# Engineering an antibody Fv against a Luteimonas DUF2188 domain-containing protein

Target, whose residues carry no prefix: MSRELIEIEAVGDGWLVRSGDACQVFVTKFQAIEQAYMLATRRYVQTGCPTGVQVPVSGSGPVIVGTCG

Starting Fv, with heavy (H:) and light (L:) chains each numbered sequentially: VH: EVQLVESGGDLVKPGGSLKLSCAASGFTDDDQVESWVRQTPDKRLEWVATIMSEGSDTYYPDTVKGRFTISRDNAKNTLYLQMSSLKSEDTAMYYCTRGTALIGEQYENVYYWGQGTSVTVSS VL: NIMMTQSPSSLAVSAGEKVTMNCKSSQSLPGLFEFKNHLAWYQQKPGQSPKLLIYWASKRASGVPDRFTGSGSGTDFTLTISSVQTEDLAVYYCHQREGFYRMTFGGGTKLEIK

Computed backbone of the complex, before any changes:
């Protein structure tokens, strides 16, 4: 079963958190990371499917963190 | 290899000011969370300040808010704590700490601690 | 605000004895990860800075002897030393992060070796 990812993306002056069709923008990267961790956890509780968070990291590109399941 | 070295602790009178420094080496710059934690004479550990996002996010408990300012020099990889309006209850050993905000199997979720620098606020 | 309460505040045992100390949080540790405990245990030997022993409630940090065991969940956590050594003389602190930025510590348990 593939892991469902909450995706974080740098946009303009902020940070986008994407969960399926829903998205929300945060002022700081750490606010976005914190929200994404919570969403991944809640999604795993609701569905039982593995979840995680994809975070852009300077110099290395996106990494997967905050995994549940 | 990884090292945090605090400096700037001193004896200061109430109402005085002091600036602490923490030089970091051996770290890579990857979404670090940096904090000051103090240990009072009764050995209690108290969080004092946190800085994240290369300086754009700062946080303080109410006990020091408005009196202390955390900052960093990204080029020198050095963390600072500017303290003003010092009180006797600010007497403590001040430690800097550093760790990653990224939590995953590829990371050890540990905070590194310096050796501390001593601040005494006394008449 | 999460408060951490440790017990006992101090104890003295002979080398080779088993030691158990407790940490209770005022709320279930909700943290960033509802299924992962952010609870950590630190050891501070005389004249030294705190050193991490246990993170995520039960995972030993690198280089920590297996006589140190962390357990617990929710609001109640335990550090156990299965056979105390003389070098284990220290104060032990439980610790958690609320979000990325707030650090909360228990009051410490002082361990003495007779």
């Amino acid at each position: 079963m593939s892991r469902e990812l909450i995706e974080i993306e740098a946009v303009g002056d902020g940070w986008l958190v994407r969960s399926g069709d829903a998205c929300q923008v945060f002022v700081t990267k750490f606010q976005a990371i914190e929200q994404a961790y919570m969403l991944a956890t809640r999604r795993y509780v609701q569905t039982g499917c593995p979840t995680g968070v994809q975070v852009p990291v300077s110099g290395s590109g996106p990494v997967i963190v905050g995994t549940c399941g | 290899e990884v090292q945090l070295v605090e400096s700037g602790g001193d004896l200061v009178k109430p109402g005085g000011s002091l600036k602490l420094s923490c030089a970091a080496s051996g770290f890579t710059d990857d979404d670090q969370v940096e904090s000051w934690v103090r240990q009072t004479p009764d050995k209690r550990l108290e969080w004092v300040a946190t800085i994240m996002s290369e300086g754009s996010d700062t946080y303080y408990p109410d006990t020091v808010k408005g009196r202390f300012t955390i900052s960093r020099d990204n080029a020198k990889n050095t963390l600072y704590l500017q303290m003003s309006s010092l009180k006797s209850e600010d007497t403590a050993m001040y430690y800097c700490t550093r760790g990653t905000a990224l939590i995953g199997e590829q990371y050890e979720n540990v905070y590194y601690w310096g050796q501390g620098t001593s601040v005494t606020v006394s008449s | 605000n999460i408060m951490m309460t440790q017990s006992p505040s101090s104890l003295a045992v002979s080398a080779g004895e088993k030691v158990t100390m407790n940490c209770k949080s005022s709320q279930s540790l909700p943290g960033l990860f509802e299924f992962k405990n952010h609870l950590a245990w630190y050891q501070q030997k005389p004249g030294q800075s705190p050193k991490l022993l246990i993170y995520w409630a039960s995972k030993r940090a690198s280089g920590v002897p297996d006589r140190f065991t962390g357990s617990g969940s929710g609001t109640d956590f335990t550090l156990t030393i299965s056979s105390v050594q003389t070098e284990d003389l220290a104060v032990y602190y439980c610790h958690q992060r609320e979000g990325f930025y707030r650090m909360t510590f228990g009051g410490g348990t002082k361990l003495e070796i007779k």

All structures and binding outcomes here come from computation, not experiment.

## Around target Phe30

Step 1 makes H:Ser53Arg + H:Tyr107Ser in the starting design, our first parent. H:Ser53 in CDR-H2 lies against Phe30, while H:Tyr107 in CDR-H3 grazes Val63 and Val65. Once these substitutions are made, the predicted interaction is severely undermined. The variant has no reliable pose, and the parent stays. Arginine may be too bulky beside Phe30, or the tyrosine may support its loop.

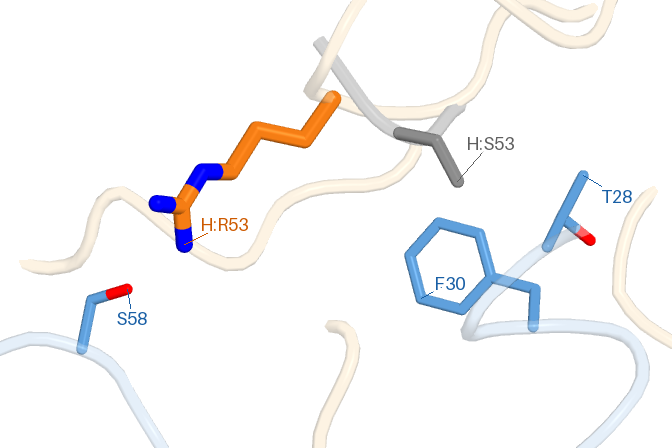
H:Ser53Arg overlaid on the parent's pose near Thr28, Phe30 and Ser58, with the old side chain gray, the new one orange and target residues blue. Here and below, any dashes link polar atoms that lie close in one sampled model; the text counts only contacts that most of the models share.

Step 2 is L:Gly31Ser + L:Phe100Tyr. L:Gly31 in CDR-L1 has no consistent target contact, whereas L:Phe100 in CDR-L3 nestles against Phe30, Ile33, Glu34 and Tyr37 on the target helix. Following this change, predicted binding is greatly reduced, and the parent is kept. No dependable complex emerges. Tyrosine adds only a hydroxyl, but burying one without a hydrogen-bond partner can be costly.

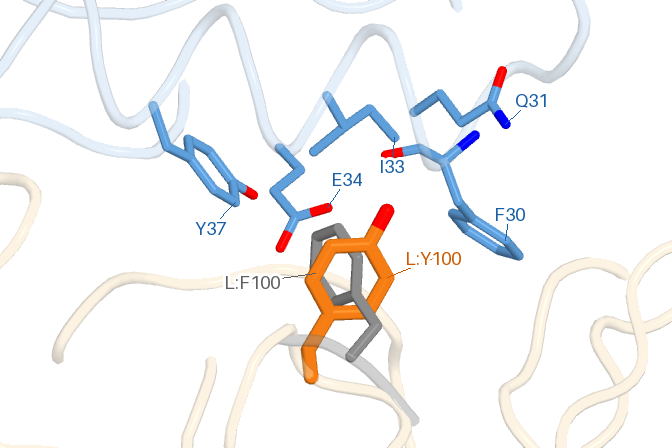
L:Phe100Tyr overlaid on the parent's pose beside Phe30, Ile33, Glu34 and Tyr37.

Step 3, L:Gly31Leu + L:Phe100Tyr, replaces the same noncontacting glycine and helix-bound phenylalanine. Given this pair, the model expects much diminished binding, so the parent remains. Again the pose is uncertain. The shared tyrosine is a suspect, but both variants also remove a glycine that may permit a backbone conformation CDR-L1 needs.

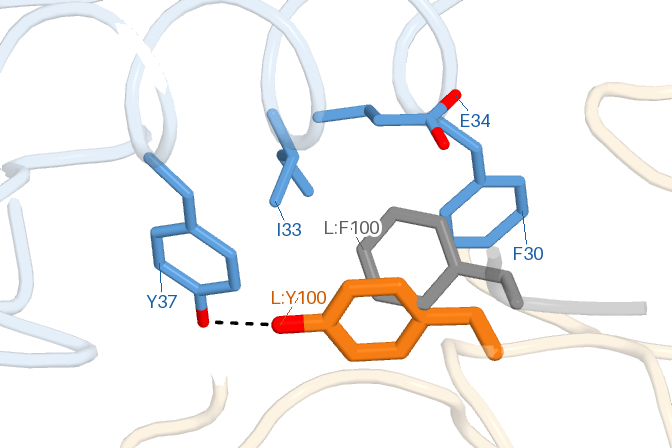
L:Phe100Tyr with Phe30, Ile33, Glu34 and Tyr37.

Step 4 combines H:Asp31Phe + H:Asp57Glu + L:Phe35Gly. H:Asp31 in CDR-H1 forms a salt bridge with Lys29 and touches Phe30, H:Asp57 hydrogen-bonds to Thr28, and L:Phe35 rests on Thr41. The combination appears to impair predicted binding and is set aside. Without a trustworthy pose, the cause is unclear. Trading L:Phe35 for glycine could both remove packing surface and loosen CDR-L1.

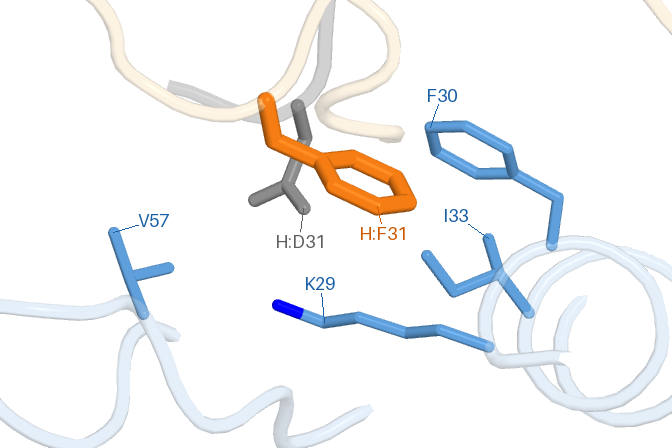
H:Asp31Phe overlaid on the parent's pose near Lys29, Phe30, Ile33 and Val57.

## The region of Thr28 to Gln31

Step 5 introduces H:Asp30Glu + L:Glu34Phe. H:Asp30 makes no lasting target contact, and L:Glu34 only brushes Thr41. Once both are replaced, the modelled interaction is strengthened, and the variant becomes the parent. H:Glu30 forms a salt bridge with Lys29, lies against Val57 and Ser58, and hydrogen-bonds to the Ser58 backbone. Its extra methylene probably brings the carboxylate within reach of these partners. L:Phe34 still only brushes Thr41, though its contribution cannot be separated.

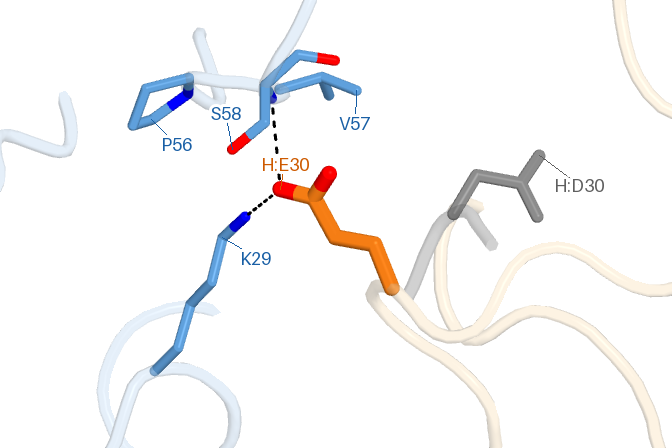
H:Asp30Glu with Lys29, Pro56, Val57 and Ser58.

Step 6 is H:Met52Ser + H:Ser53Gly + L:Tyr101Ser. In the parent, H:Met52 contacts Phe30, H:Ser53 hydrogen-bonds to the Phe30 backbone, and L:Tyr101 grazes Glu34. Following these substitutions, predicted binding is enhanced, and all three are carried forward. H:Ser52 still contacts Phe30, while H:Gly53 and L:Ser101 have no steady partners. Elsewhere, H:Asp57 gains contact with Phe30 and a hydrogen bond to Gln31, and H:Glu30 gains a hydrogen bond to Ser58, although L:Phe100 loses Ile33. Smaller side chains may let CDR-H2 settle more closely around Phe30.

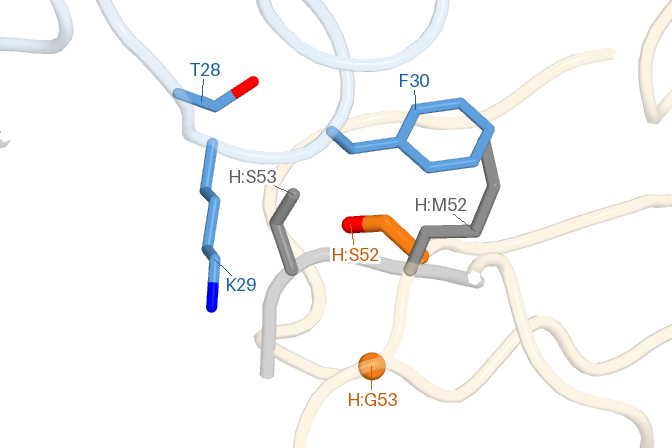
H:Met52Ser and H:Ser53Gly with Thr28, Lys29 and Phe30.

Step 7 makes H:Tyr59Thr + L:Gly99Phe. H:Tyr59 in CDR-H2 leans on Phe30, and L:Gly99 has no regular contact. Given this pair, expected binding is sharply diminished, and the parent stands. The variant cannot be placed with confidence. Threonine may be too short to replace the ring, or a new phenylalanine may crowd the neighboring L:Phe100.

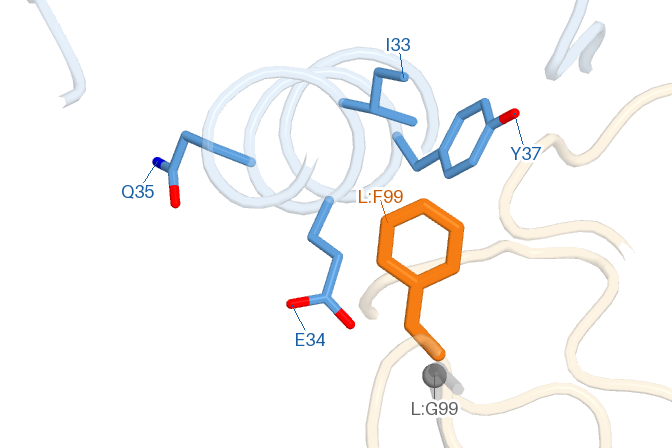
L:Gly99Phe overlaid on the parent's pose near Ile33, Glu34, Gln35 and Tyr37.

Step 8 changes CDR-H2 with H:Glu54Asp + H:Asp57Leu. H:Glu54 has no consistent partner, while H:Asp57 hydrogen-bonds to Thr28 and Gln31 and touches Thr28 and Phe30. The pair appears to improve predicted binding, giving a new parent. H:Asp54 now meets Phe30, H:Leu57 lies against Phe30 and Gln31, and H:Ser56 takes over the contact and hydrogen bond with Thr28. L:Phe100 regains Ile33. In exchange, H:Glu30 loses its Lys29 salt bridge and its packing on Ser58, and H:Val33 leaves Phe30. Leucine is plausibly a better neighbor for an aromatic ring than a carboxylate, especially when serine can satisfy Thr28.

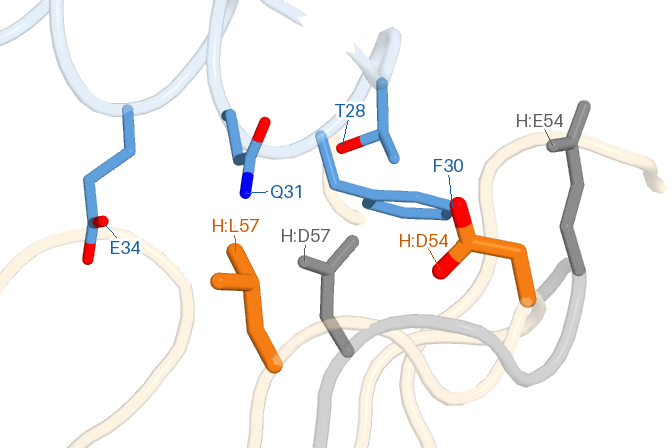
H:Asp57Leu and H:Glu54Asp with Thr28, Phe30, Gln31 and Glu34.

## The helix face around Glu34 and Tyr37

Step 9 combines H:Glu30Leu + H:Ala101Val + L:Phe34Asn. In this parent, H:Glu30 has no steady contact. H:Ala101 in CDR-H3 touches Phe30 and hydrogen-bonds through its backbone to Tyr37, and L:Phe34 now rests on Tyr37 and Thr41. Once these changes are made, the predicted interaction is badly undermined, so they are dropped. No convincing pose remains. Branched valine may not fit the alanine's space, and asparagine cannot supply the phenylalanine's nonpolar surface.

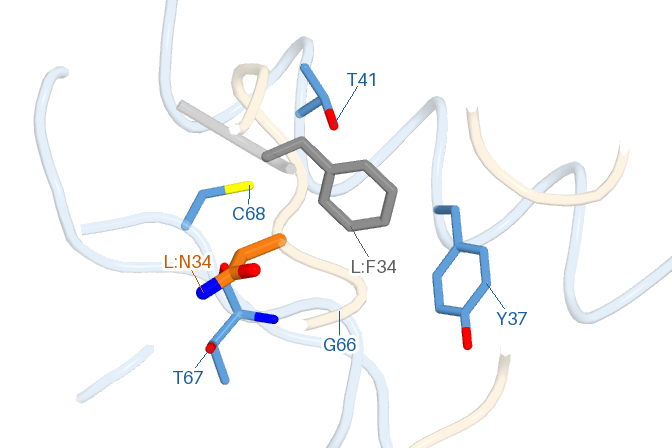
L:Phe34Asn overlaid on the parent's pose near Tyr37, Thr41, Gly66 and Thr67.

Step 10 is H:Tyr59Val + L:Phe33Ile. H:Tyr59 now lies against Glu34 and hydrogen-bonds to it, while L:Phe33 skims Tyr44, Val45, Thr67 and Cys68. Following this change, computed binding is greatly reduced, and the parent is retained. The complex is poorly defined. Both replacements are hydrophobic but lack a ring's breadth and reach, and valine has no hydroxyl to offer Glu34.

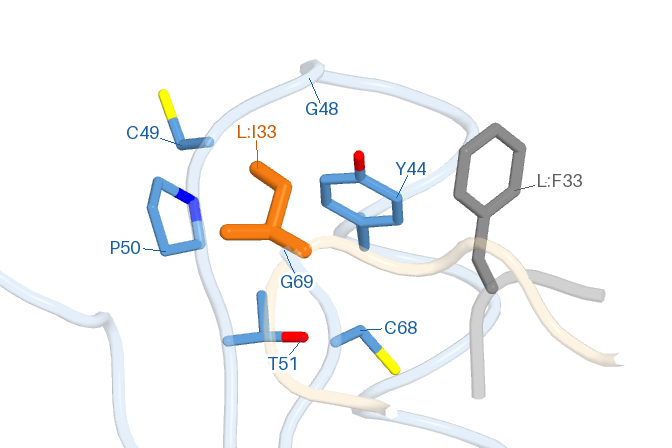
L:Phe33Ile overlaid on the parent's pose near Tyr44, Pro50, Cys68 and Gly69.

Step 11, H:Ser56Asn + H:Tyr59His, replaces the hydrogen-bond partners of Thr28 and Glu34, respectively. Given these substitutions, the model expects far weaker binding, and the parent is unchanged. It offers no credible pose. Both new residues can form hydrogen bonds, so geometry may be the difficulty: asparagine is longer than serine, and histidine is shorter than tyrosine.

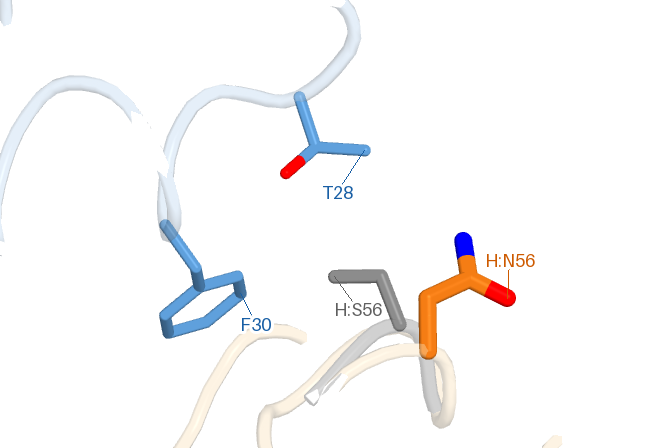
H:Ser56Asn overlaid on the parent's pose beside Thr28 and Phe30.

## Contacts of CDR-H1, CDR-H2 and CDR-L1

Step 12 makes H:Asp31Tyr + H:Leu57Met. H:Asp31 lies against Lys29 and forms a salt bridge with it, and H:Leu57 touches Phe30 and Gln31. The pair appears to improve modelled binding and is carried forward. H:Tyr31 gives up the salt bridge but packs against Lys29, Ile33, Val55 and Val57, and hydrogen-bonds to the Pro56 backbone. H:Met57 keeps the leucine's partners. Meanwhile, the H:Glu30 backbone bonds to Lys29, H:Val33 returns to Phe30, and L:Phe33 reaches Met38.

The tyrosine is the likelier contributor, since its ring covers a nonpolar patch between helix and strand while its hydroxyl can find a polar partner. Phenylalanine at this position in step 4 lacked that hydroxyl, but it also came with other substitutions in a different parent.

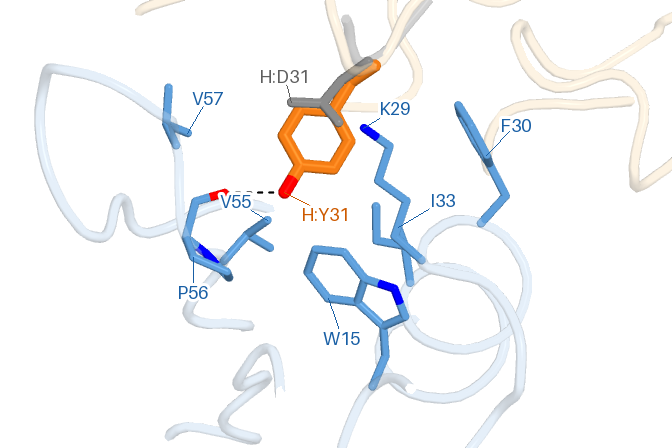
H:Asp31Tyr with Lys29, Ile33, Val55, Pro56 and Val57.

Step 13 is H:Gly53Ser + L:Phe33Glu. H:Gly53 just grazes Phe30, whereas L:Phe33 now lies across Glu34, Tyr37 and Met38. Once these substitutions are made, the predicted interaction is markedly undermined, and the parent stays. H:Ser53 grazes Phe30 as glycine did, but L:Glu33 leaves the helix and only skims Thr67, Cys68 and Gly69. L:Phe34 also loses a backbone hydrogen bond to Thr41. The contacts point toward the glutamate, whose charge would suit neither the nonpolar surface nor the nearby Glu34.

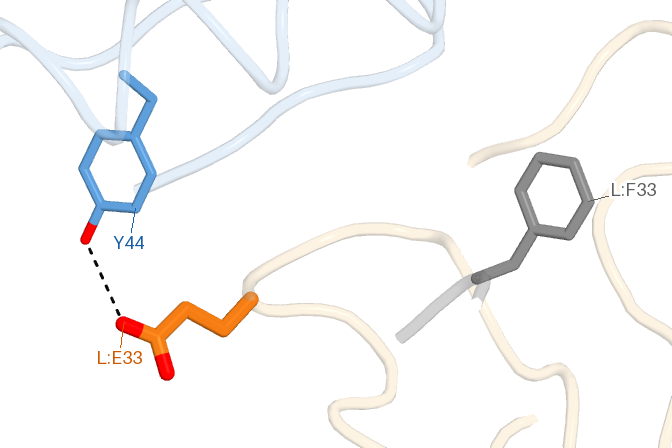
L:Phe33Glu near Tyr44, with the parent overlaid on the variant's pose.

Step 14 introduces H:Tyr59Ser + L:Phe35Leu. H:Tyr59 retains its packing and hydrogen bond with Glu34, and L:Phe35 sits against Tyr37 and Gly66. Following this change, predicted binding is strongly reduced, so neither substitution is kept. The pose is unresolved. Serine's hydroxyl probably falls short of Glu34, and leucine may fit less well than a flat ring. Threonine, valine, histidine and serine at H:59 have now all accompanied large predicted losses, though never alone.

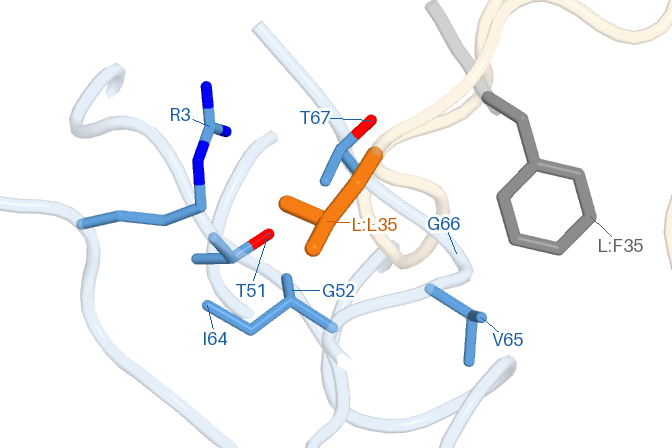
L:Phe35Leu overlaid on the parent's pose near Ile64, Val65, Gly66 and Thr67.

Step 15 combines H:Glu30Trp + H:Asp54Tyr + H:Leu102Asn. H:Glu30 hydrogen-bonds to Ser58 and, through its backbone, to Lys29. H:Asp54 touches Phe30, and H:Leu102 in CDR-H3 rests on Val55 and Val65. Given these substitutions, expected binding is severely diminished, and the parent is retained. No reliable complex is obtained. The large rings may crowd their sites, while asparagine would put a polar amide against the valines.

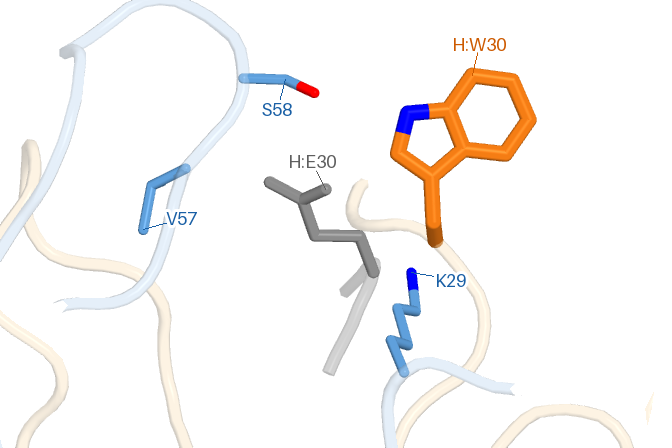
H:Glu30Trp overlaid on the parent's pose near Lys29, Val57 and Ser58.

## The complete interface

The best design is the product of step 12, which also carries the changes from steps 5, 6 and 8. It has a confidently modelled interface and is predicted to bind far better than the starting Fv.

Its sequence is: VH: EVQLVESGGDLVKPGGSLKLSCAASGFTDEYQVESWVRQTPDKRLEWVATISGDGSMTYYPDTVKGRFTISRDNAKNTLYLQMSSLKSEDTAMYYCTRGTALIGEQYENVYYWGQGTSVTVSS VL: NIMMTQSPSSLAVSAGEKVTMNCKSSQSLPGLFFFKNHLAWYQQKPGQSPKLLIYWASKRASGVPDRFTGSGSGTDFTLTISSVQTEDLAVYYCHQREGFSRMTFGGGTKLEIK

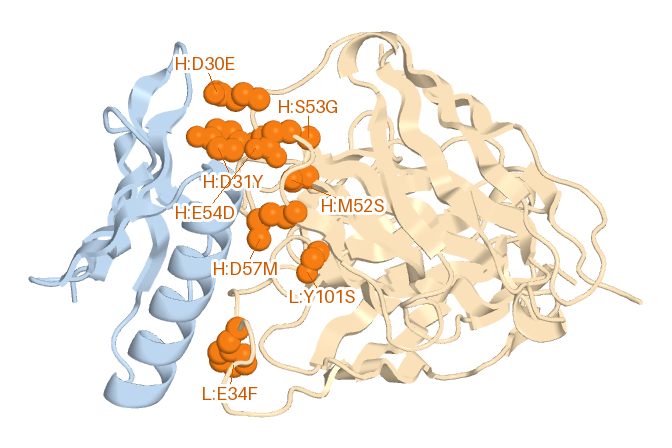
The whole final complex, with the target pale blue, the binder pale orange and side chains that differ from the start as orange spheres.

Because every step changes several residues, the preferences at individual positions are inferences. The predictions favor enclosing target Phe30 with compact residues, namely H:Val33, H:Ser52, H:Asp54 and H:Ala101, with glycine alongside at H:53. Methionine or leucine at H:57 and phenylalanine at L:100 complete this shell. Along the helix, they favor aromatic rings: L:Phe33, L:Phe34 and L:Phe35 cover the face from Glu34 to Tyr44, and H:Tyr31 spans Ile33, Val55 and Val57.

The favored polar groups have the reach to meet specific partners: H:Glu30 with Ser58, H:Ser56 with Thr28, and H:Tyr59 with Glu34. CDR-H3 remains as it began, with H:Leu102 and H:Tyr107 against the strand valines, H:Gln106 bonded to the Ile64 backbone, and its own backbone bonded to Tyr37 and Gly66.

The predictions argue against shortening H:Tyr59, replacing the CDR-L1 rings with smaller or charged side chains, and making H:Leu102 polar. They also suggest caution with a hydroxyl at L:100 and with added bulk at H:53, H:101 or the light-chain glycines L:31 and L:99. Overall, they favor close nonpolar packing and well-placed hydrogen bonds, even at the cost of a salt bridge to Lys29.